# Fitting a nanobody to a helix-and-loop surface

How does a binder grip a surface that mixes greasy side chains, charges of both signs and glycine-rich loops? Nonpolar groups need a close fit, while polar groups need partners to replace the water they give up. That is the problem posed by this site on an HTH_17 domain-containing protein from Acidipropionibacterium. All structures and outcomes here are computed predictions, and none comes from an assay.

Target sequence: MSHLDTMLNGQPDVLTLGAVAELLHRDRRTIRRAIESGELVAYRLGGDGAWMILREDLRDTLKRGGTLTPPGRTDTP

Starting nanobody: QVQLQESGGGLVQAGGSLRLSCAASGNTSSIVRAGWYRQAPGKERELVAGISLLGLIRYADSVKGRFTISRDNAKNTVYLQMNSLKPEDTAVYYCAVLEGNRDRPGGFIDYWGQGTQVTVSS

In silico complex, binder last:
């Protein structure tokens, strides 16, 4: 996807929650909810550190788009 | 637990319009994706339209330009506006949502509505 690559190649390897919110034109609460749900993979030190998002994990989330189920089979616990 | 209530189906002539609604209740803060599937007799269920928490949208190729998905987060409701309906759109339409929690083993859980019939006559 050339548009996705163009947008992301100019970004650092690690983004803050705020940078992701600005890049995607979404409020920070929406990005945090995506992290808490597992939609967007993110990391932090302990419970009070800043959220860190790897650029390649952000790329993966955007590639999935608006699909409702993971590729292949229904993913049930 | 999430409960879904669908409405808006029915009988319509080709070229007409319908608007489907899906209201979610219960623990709706964990819903990350919502959308619509459809299943015609003898066919496999297919995705019609989906919208993610991040606002990413996907349509089936067969409905692009005719159908529009949207959501009202204040009402926890997802809509499917269906315009320029064709007999081929005849199916049972199902609302579906995907609930996620990064800390839960197994990841995501999907919930489904009961289905609403859409019939498009020629």
């Amino acid at each position: 996807m050339s548009h996705l690559d163009t947008m992301l190649n100019g970004q650092p390897d690690v983004l803050t929650l705020g940078a992701v919110a600005e890049l995607l034109h979404r409020d920070r609460r929406t990005i945090r909810r995506a992290i808490e749900s597992g939609e967007l993979v993110a990391y932090r030190l302990g419970g009070d550190g800043a959220w860190m998002i790897l650029r390649e994990d952000l790329r993966d989330t955007l590639k999935r788009g608006g699909t409702l189920t993971p590729p292949g089979r229904t993913d049930t616990p | 637990q999430v409960q879904l209530q669908e409405s808006g189906g029915g009988l319509v002539q080709a070229g007409g319009s319908l608007r489907l609604s899906c209201a979610a209740s219960g623990n709706t803060s964990s819903i990350v994706r919502a959308g619509w599937y459809r299943q015609a007799p003898g066919k496999e269920r297919e995705l019609v339209a989906g919208i993610s928490l991040l606002g990413l949208i996907r349509y089936a190729d067969s409905v692009k330009g005719r159908f529009t998905i949207s959501r009202d987060n204040a009402k926890n409701t997802v809509y499917l506006q269906m315009n320029s309906l064709k007999p081929e759109d005849t199916a049972v339409y199902y609302c579906a949502v995907l609930e996620g929690n990064r800390d839960r083993p197994g990841g995501f859980i999907d919930y489904w509505g009961q289905g609403t019939q859409v019939t498009v006559s020629s």

Residues are numbered sequentially along each chain, without an antibody numbering scheme. Each design is made from the current lead, the best so far, and compared with it.

## L56Y/I57L

In the binder's CDR2, Leu56 rests against target Leu62 and Gly65, while Ile57 grazes Gly66. How does L56Y/I57L change affinity for the target?

Prediction: It probably lowers it. The model cannot place this binder reliably, so there are no new contacts to read. Tyrosine may be too bulky for the leucine's place, but this design cannot separate the two substitutions.

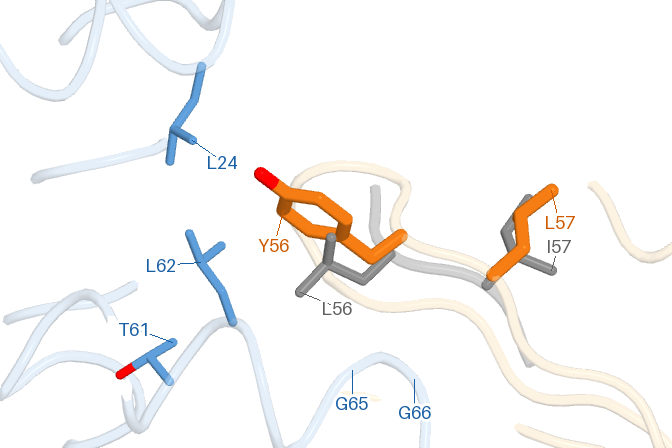
L56Y/I57L is laid onto the earlier pose near target Thr61, Leu62, Gly65 and Gly66, with old side chains gray, new ones orange and target residues blue. These views use one predicted model apiece and draw its polar contacts as dashes; only those that persist from model to model count as bonds in the text.

## L56S/F108T

This pair replaces binder Leu56 along with Phe108, a CDR3 residue lying against target Gly38. Does L56S/F108T help or harm binding?

Prediction: It harms it, and no dependable pose emerges. Both substitutions trade a large nonpolar side chain for a small polar one, so lost hydrophobic contact at either position is a plausible cause.

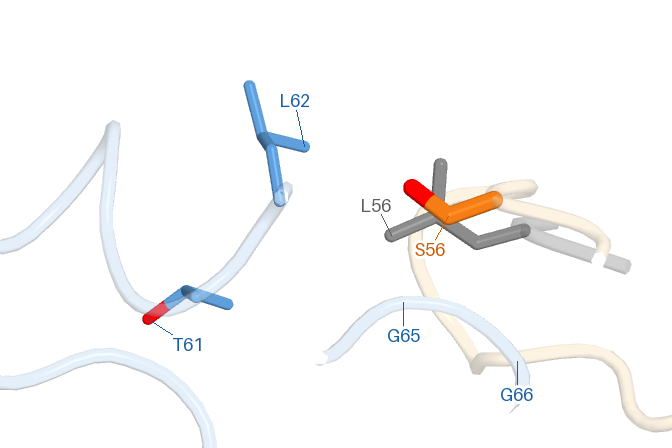
L56S is shown with target Thr61, Leu62, Gly65 and Gly66.

## L98I/N101T

In the binder's CDR3, Leu98 just reaches target Leu68, and Asn101 forms a backbone-to-backbone hydrogen bond with target Ser37. Is L98I/N101T favourable or unfavourable for binding?

Prediction: Neither; it looks neutral, and the current lead stays. Ile98 sits more closely against Leu68, and Thr101 keeps the backbone bond, which needs no particular side chain.

Target Glu39 changes partners, losing its salt bridge with binder Arg33 and gaining hydrogen bonds from binder Ser52 and the backbone of Leu53 and Leu54. Binder Arg33 also loses a hydrogen bond to target Thr67, and Leu53 its contact with target Ala34. The gains and losses may simply cancel.

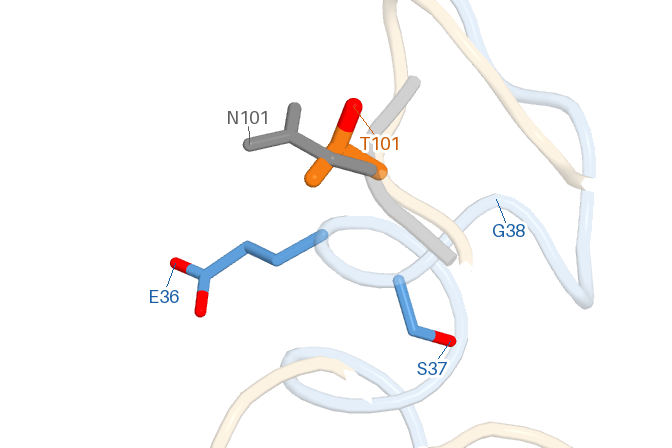
N101T is shown with target Glu36, Ser37 and Gly38.

## L56Y

Now binder Leu56, the neighbour of target Leu62 and Gly65, changes by itself. If the binder carried L56Y, would its binding get stronger?

Prediction: No, it would weaken, and its position on the target becomes uncertain. Tyrosine is therefore unfavourable even without I57L. Taken with the serine design, this suggests that the spot suits a medium-sized aliphatic side chain.

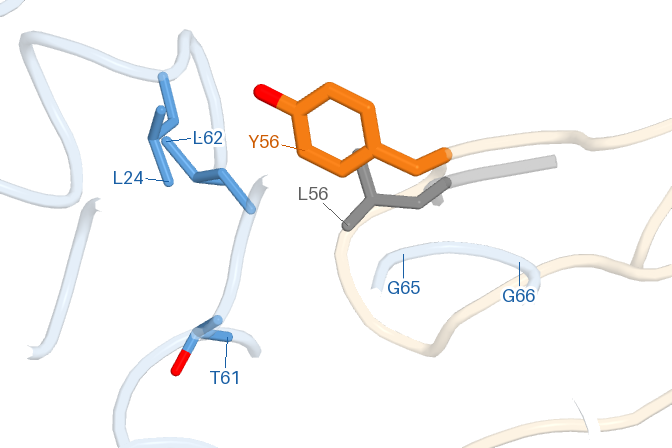
L56Y is shown with target Leu24, Thr61, Leu62, Gly65 and Gly66.

## A96F

Binder Ala96, at the base of CDR3, makes only glancing contact with target Leu68. Will A96F let the binder engage the target more strongly?

Prediction: No, far less strongly. The model finds no convincing complex. A light contact need not mean spare room, and the phenyl ring probably crowds Leu68 or the binder's own neighbouring residues.

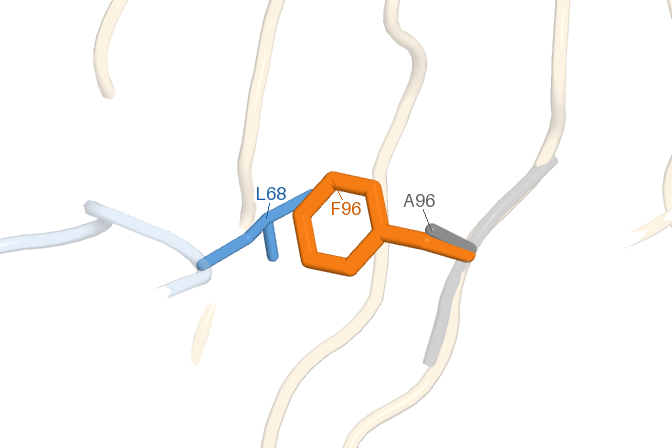
A96F is laid onto the earlier pose beside target Leu68.

## N101Q/R102E

Binder Asn101 pairs with the backbone of target Ser37. Next to it, Arg102 lies against target Ile35, Glu36 and Trp51, pairs its backbone with that of Glu36, and hydrogen-bonds to the backbone of Ile35 and Ala42. How does N101Q/R102E change affinity?

Prediction: It probably lowers it, leaving no reliable pose. Glutamate cannot donate hydrogen bonds as arginine does, and it brings negative charge near Glu36. That makes R102E the likelier cause, although N101Q may contribute.

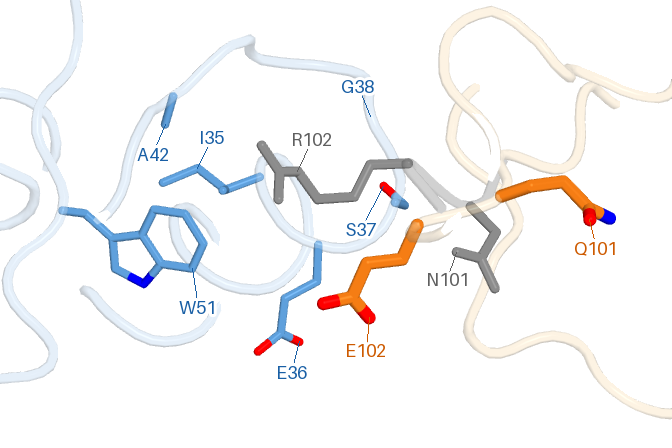
N101Q/R102E is shown with target Ile35, Glu36, Ser37, Gly38, Ala42 and Trp51.

## R33H/G35A

In CDR1, binder Arg33 forms a salt bridge with target Glu39, hydrogen-bonds to Thr67, and touches Leu68 and the like-charged Arg64. Binder Gly35 skims Leu68. Does R33H/G35A help or harm binding?

Prediction: It harms it. With no trustworthy pose, the cause remains open. Histidine's ring may fit poorly along this target loop, or alanine's added methyl group may crowd Leu68.

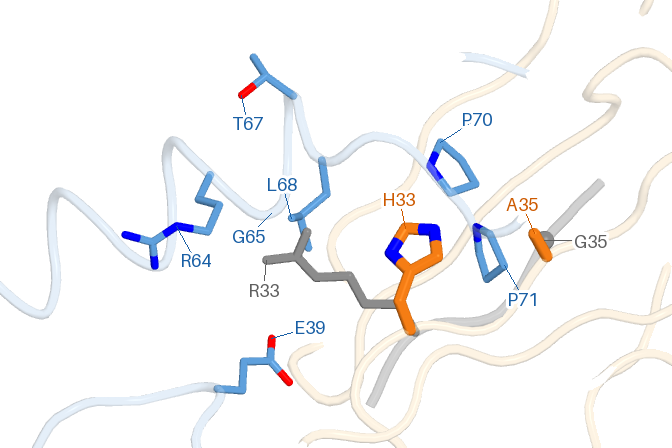
R33H/G35A is shown with target Glu39, Arg64, Thr67 and Leu68 among the surrounding residues.

## L98F/R102L

Binder Leu98 lightly touches target Leu68, while Arg102 reaches across target Ile35, Glu36 and Trp51. Is L98F/R102L favourable or unfavourable?

Prediction: Unfavourable, with no well-defined docking. Leucine offers nonpolar surface at position 102 but lacks arginine's reach and side-chain hydrogen bonds. The extra bulk of Phe98 could also be responsible.

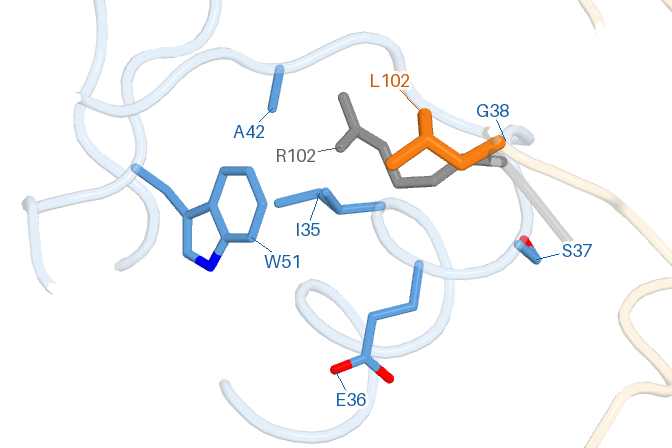
R102L is laid onto the earlier pose near target Ile35, Glu36, Ala42 and Trp51.

## L53G/L98I

Binder Leu53, in CDR2, leans on the target's Arg33 and Ala34, and binder Leu98 brushes target Leu68. If the binder carried L53G/L98I, would its binding get stronger?

Prediction: Yes, it would get stronger, and this design becomes the current lead. Binder Ser52 and the backbone of Gly53 and Leu54 hydrogen-bond to target Glu39. Leu54 gains contact with target Ile31, and Ile98 settles against Leu68. Binder Arg33 gives up its salt bridge and a hydrogen bond to Thr67, and Arg102 loses its bond to the Ile35 backbone.

Glycine may let CDR2 seat more comfortably against the target helix. However, the same Glu39 bonds appeared in the neutral L98I/N101T design, so they cannot alone explain the gain, and L53G is not tested by itself.

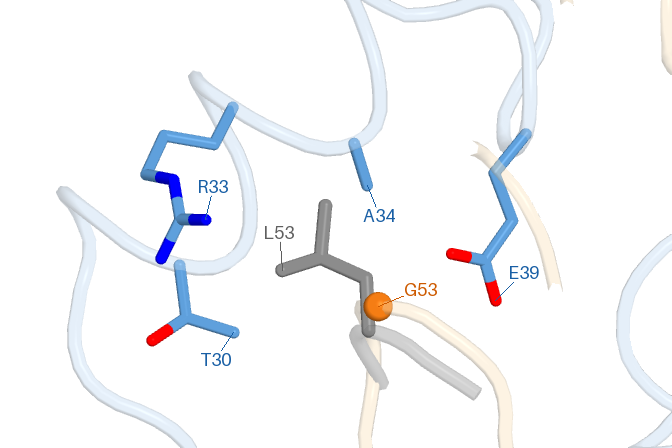
L53G is shown with target Thr30, Arg33, Ala34 and Glu39.

## S30F/G50E

Binder Ser30 in CDR1 grazes target Ser37, and Gly50 in CDR2 grazes target Gly66 and Leu68. Will S30F/G50E let the binder engage the target more strongly?

Prediction: No, less strongly. Phe30 only skims Glu36 and Ser37, and Glu50 finds no lasting partner. Binder Arg33 loses its bond to the Thr67 backbone, while binder Leu47 and Arg58 lose contact with Leu68 and Gly66, respectively. An unpaired charge may be pushing this target loop away, though the substitutions are not separated.

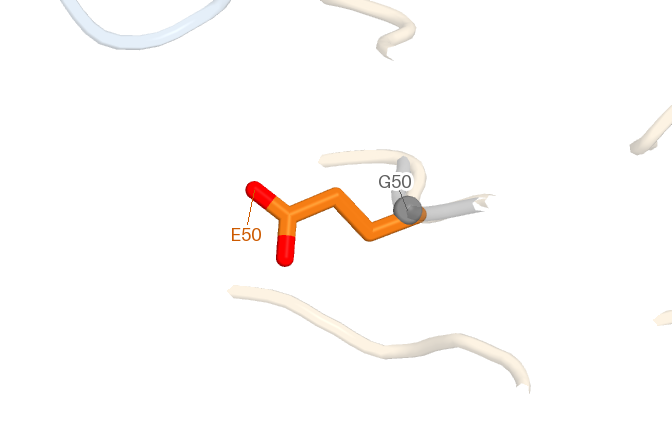
G50E is shown with the old binder laid onto the new pose and no target residue near enough to draw.

## R33F/R102Y

Binder Arg33 now sits near target Arg64, touches Leu68 and bonds to the Thr67 backbone. Binder Arg102 still contacts target Ile35, Glu36 and Trp51 and bonds to the Ala42 backbone. How does R33F/R102Y change affinity?

Prediction: It probably lowers it greatly, and the model cannot settle on a pose. Rigid rings may be unable to follow the paths of these flexible side chains, but either substitution could account for the loss.

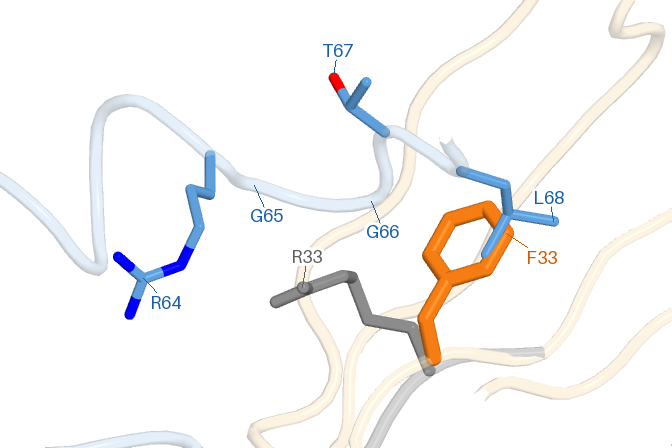
R33F is laid onto the earlier pose beside target Arg64, Gly65, Gly66, Thr67 and Leu68.

## R102F

Here only binder Arg102 changes, at its site beside target Ile35, Glu36, Ala42 and Trp51. Does R102F help or harm binding?

Prediction: It harms it severely, and no credible complex remains. Designs carrying glutamate, leucine, tyrosine or phenylalanine here all fare worse, though only this one isolates the position. The site appears to need arginine's combination of length, positive charge and hydrogen-bond donors.

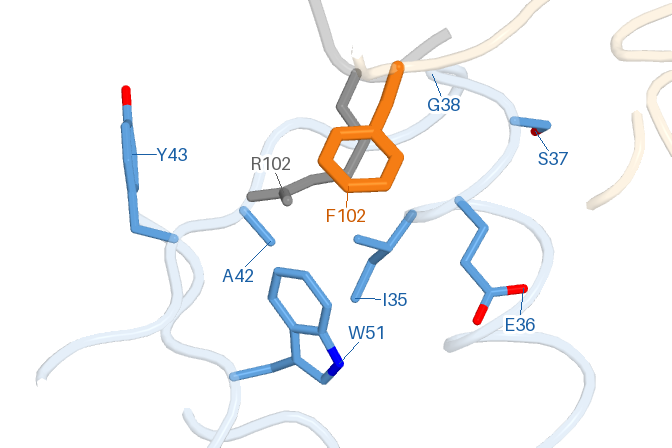
R102F is shown with target Ile35, Glu36, Ala42 and Trp51 among its neighbours.

## L54I

Binder Leu54 nestles among target Thr30, Ile31, Ala34 and Glu39, and its backbone hydrogen-bonds to Arg26 and Glu39. Is L54I favourable or unfavourable?

Prediction: Unfavourable, and the pose becomes unreliable. Isoleucine has the same atoms as leucine but branches closer to the backbone. That shape may spoil the fit or strain the turn that presents the hydrogen bonds.

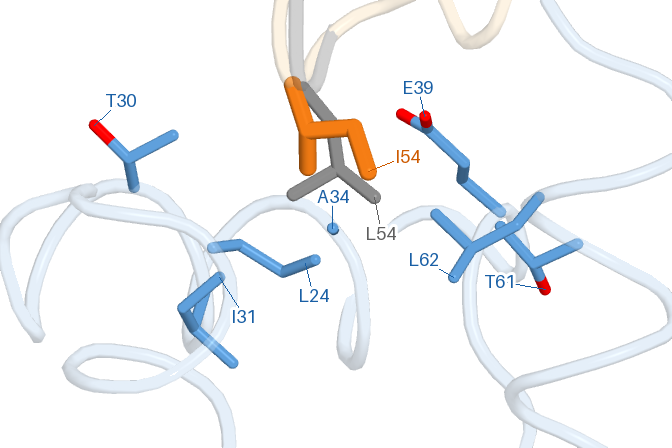
L54I is shown with target Thr30, Ile31, Ala34 and Glu39 among the nearby residues.

## A34S/I98L

Binder Ala34 in CDR1 makes slight contact with target Leu68, and binder Ile98 presses against the same residue. If the binder carried A34S/I98L, would its binding get stronger?

Prediction: Yes, it would get stronger, making this the current lead. Ser34 grazes target Gly66, the restored Leu98 meets target Pro70, and binder Leu47 loses contact with Leu68. The target loop may be sitting a little differently, but these contacts do not clearly explain the gain or assign it to either substitution.

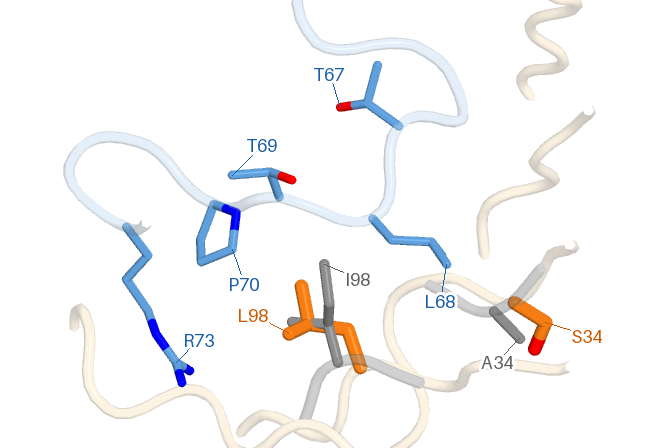
A34S/I98L is shown with target Thr67, Leu68, Thr69, Pro70 and Arg73.

## R33T

Binder Arg33 lies along target Gly66, Thr67 and Leu68 and bonds to the Thr67 backbone, with its charge close to target Arg64. Will R33T let the binder engage the target more strongly?

Prediction: Yes, more strongly, and it takes over as the current lead. Thr33 keeps the loop contacts and the hydrogen bond without the like-charge pairing. Binder Arg58 gains a bond to the target Gly65 backbone, and Ala96 closes in on Leu68.

With the Glu39 salt bridge already gone, arginine's charge was probably a liability. Histidine and phenylalanine also removed it, in paired designs that fared worse, so threonine's compact, polar shape may matter too.

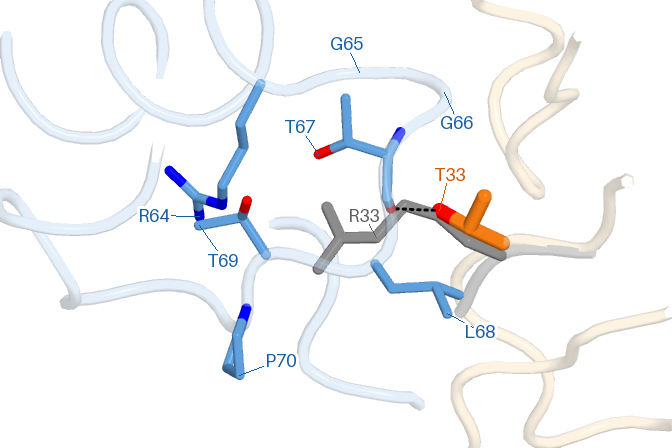
R33T is shown with the target stretch from Arg64 to Pro70.

## R58E

Binder Arg58, in CDR2, hydrogen-bonds to the backbone of target Lys63 and Gly65 and lies against Gly66 and Thr67. How does R58E change affinity?

Prediction: It probably lowers it sharply. Glu58 still touches Gly66 and Thr67, but the hydrogen bonds vanish. Binder Thr33 loses its hold on Thr67, and Leu56 parts from target Thr61. New contacts from binder Leu47 to Leu68 and from Phe108 to Arg64 do not compensate.

Although target Lys63 and Arg64 are positive, the groups facing position 58 appear to be backbone carbonyls. These need a donor, which glutamate cannot supply.

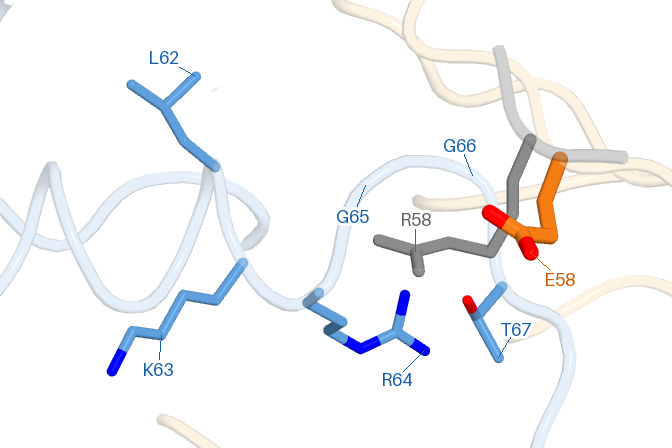
R58E is shown with the target stretch from Leu62 to Thr67.

## What this target wants from a binder

The best design overall carries R33T/A34S/L53G, with position 98 back at leucine. It is predicted to bind far better than the starting nanobody, and its interface is modelled with confidence.

Final sequence: QVQLQESGGGLVQAGGSLRLSCAASGNTSSIVTSGWYRQAPGKERELVAGISGLGLIRYADSVKGRFTISRDNAKNTVYLQMNSLKPEDTAVYYCAVLEGNRDRPGGFIDYWGQGTQVTVSS

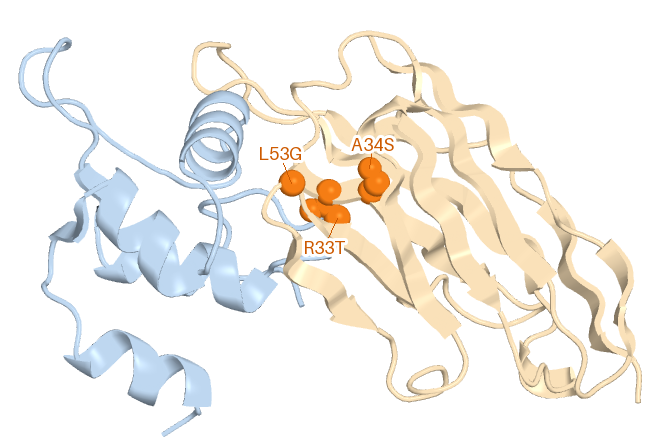
The final complex shows the target in pale blue and the binder in pale orange, with side chains that differ from the start as orange spheres.

The predictions favor arginine where the target offers backbone to bond with: binder Arg102 at Ala42, alongside Ile35, Glu36 and Trp51, and binder Arg58 at Lys63 and Gly65. At binder position 33, near target Arg64, they favor a small, uncharged threonine.

They also favor leucine at binder position 54, against target Ile31 and Ala34, and at position 56, against target Leu62. In the best design, binder Ser52 and the backbone of Gly53 and Leu54 hold target Glu39, while binder Tyr37, Ala96, Leu98 and Trp112 surround target Leu68. Binder Asn101 contributes through its backbone, and Phe108 covers target Gly38, Pro70 and Pro71.

The predictions argue against aromatic rings at binder positions 56, 96 and 102, isoleucine at 54 and glutamate at 58. Less certainly, because they were tried only in pairs, they disfavor glutamate at 50 and 102.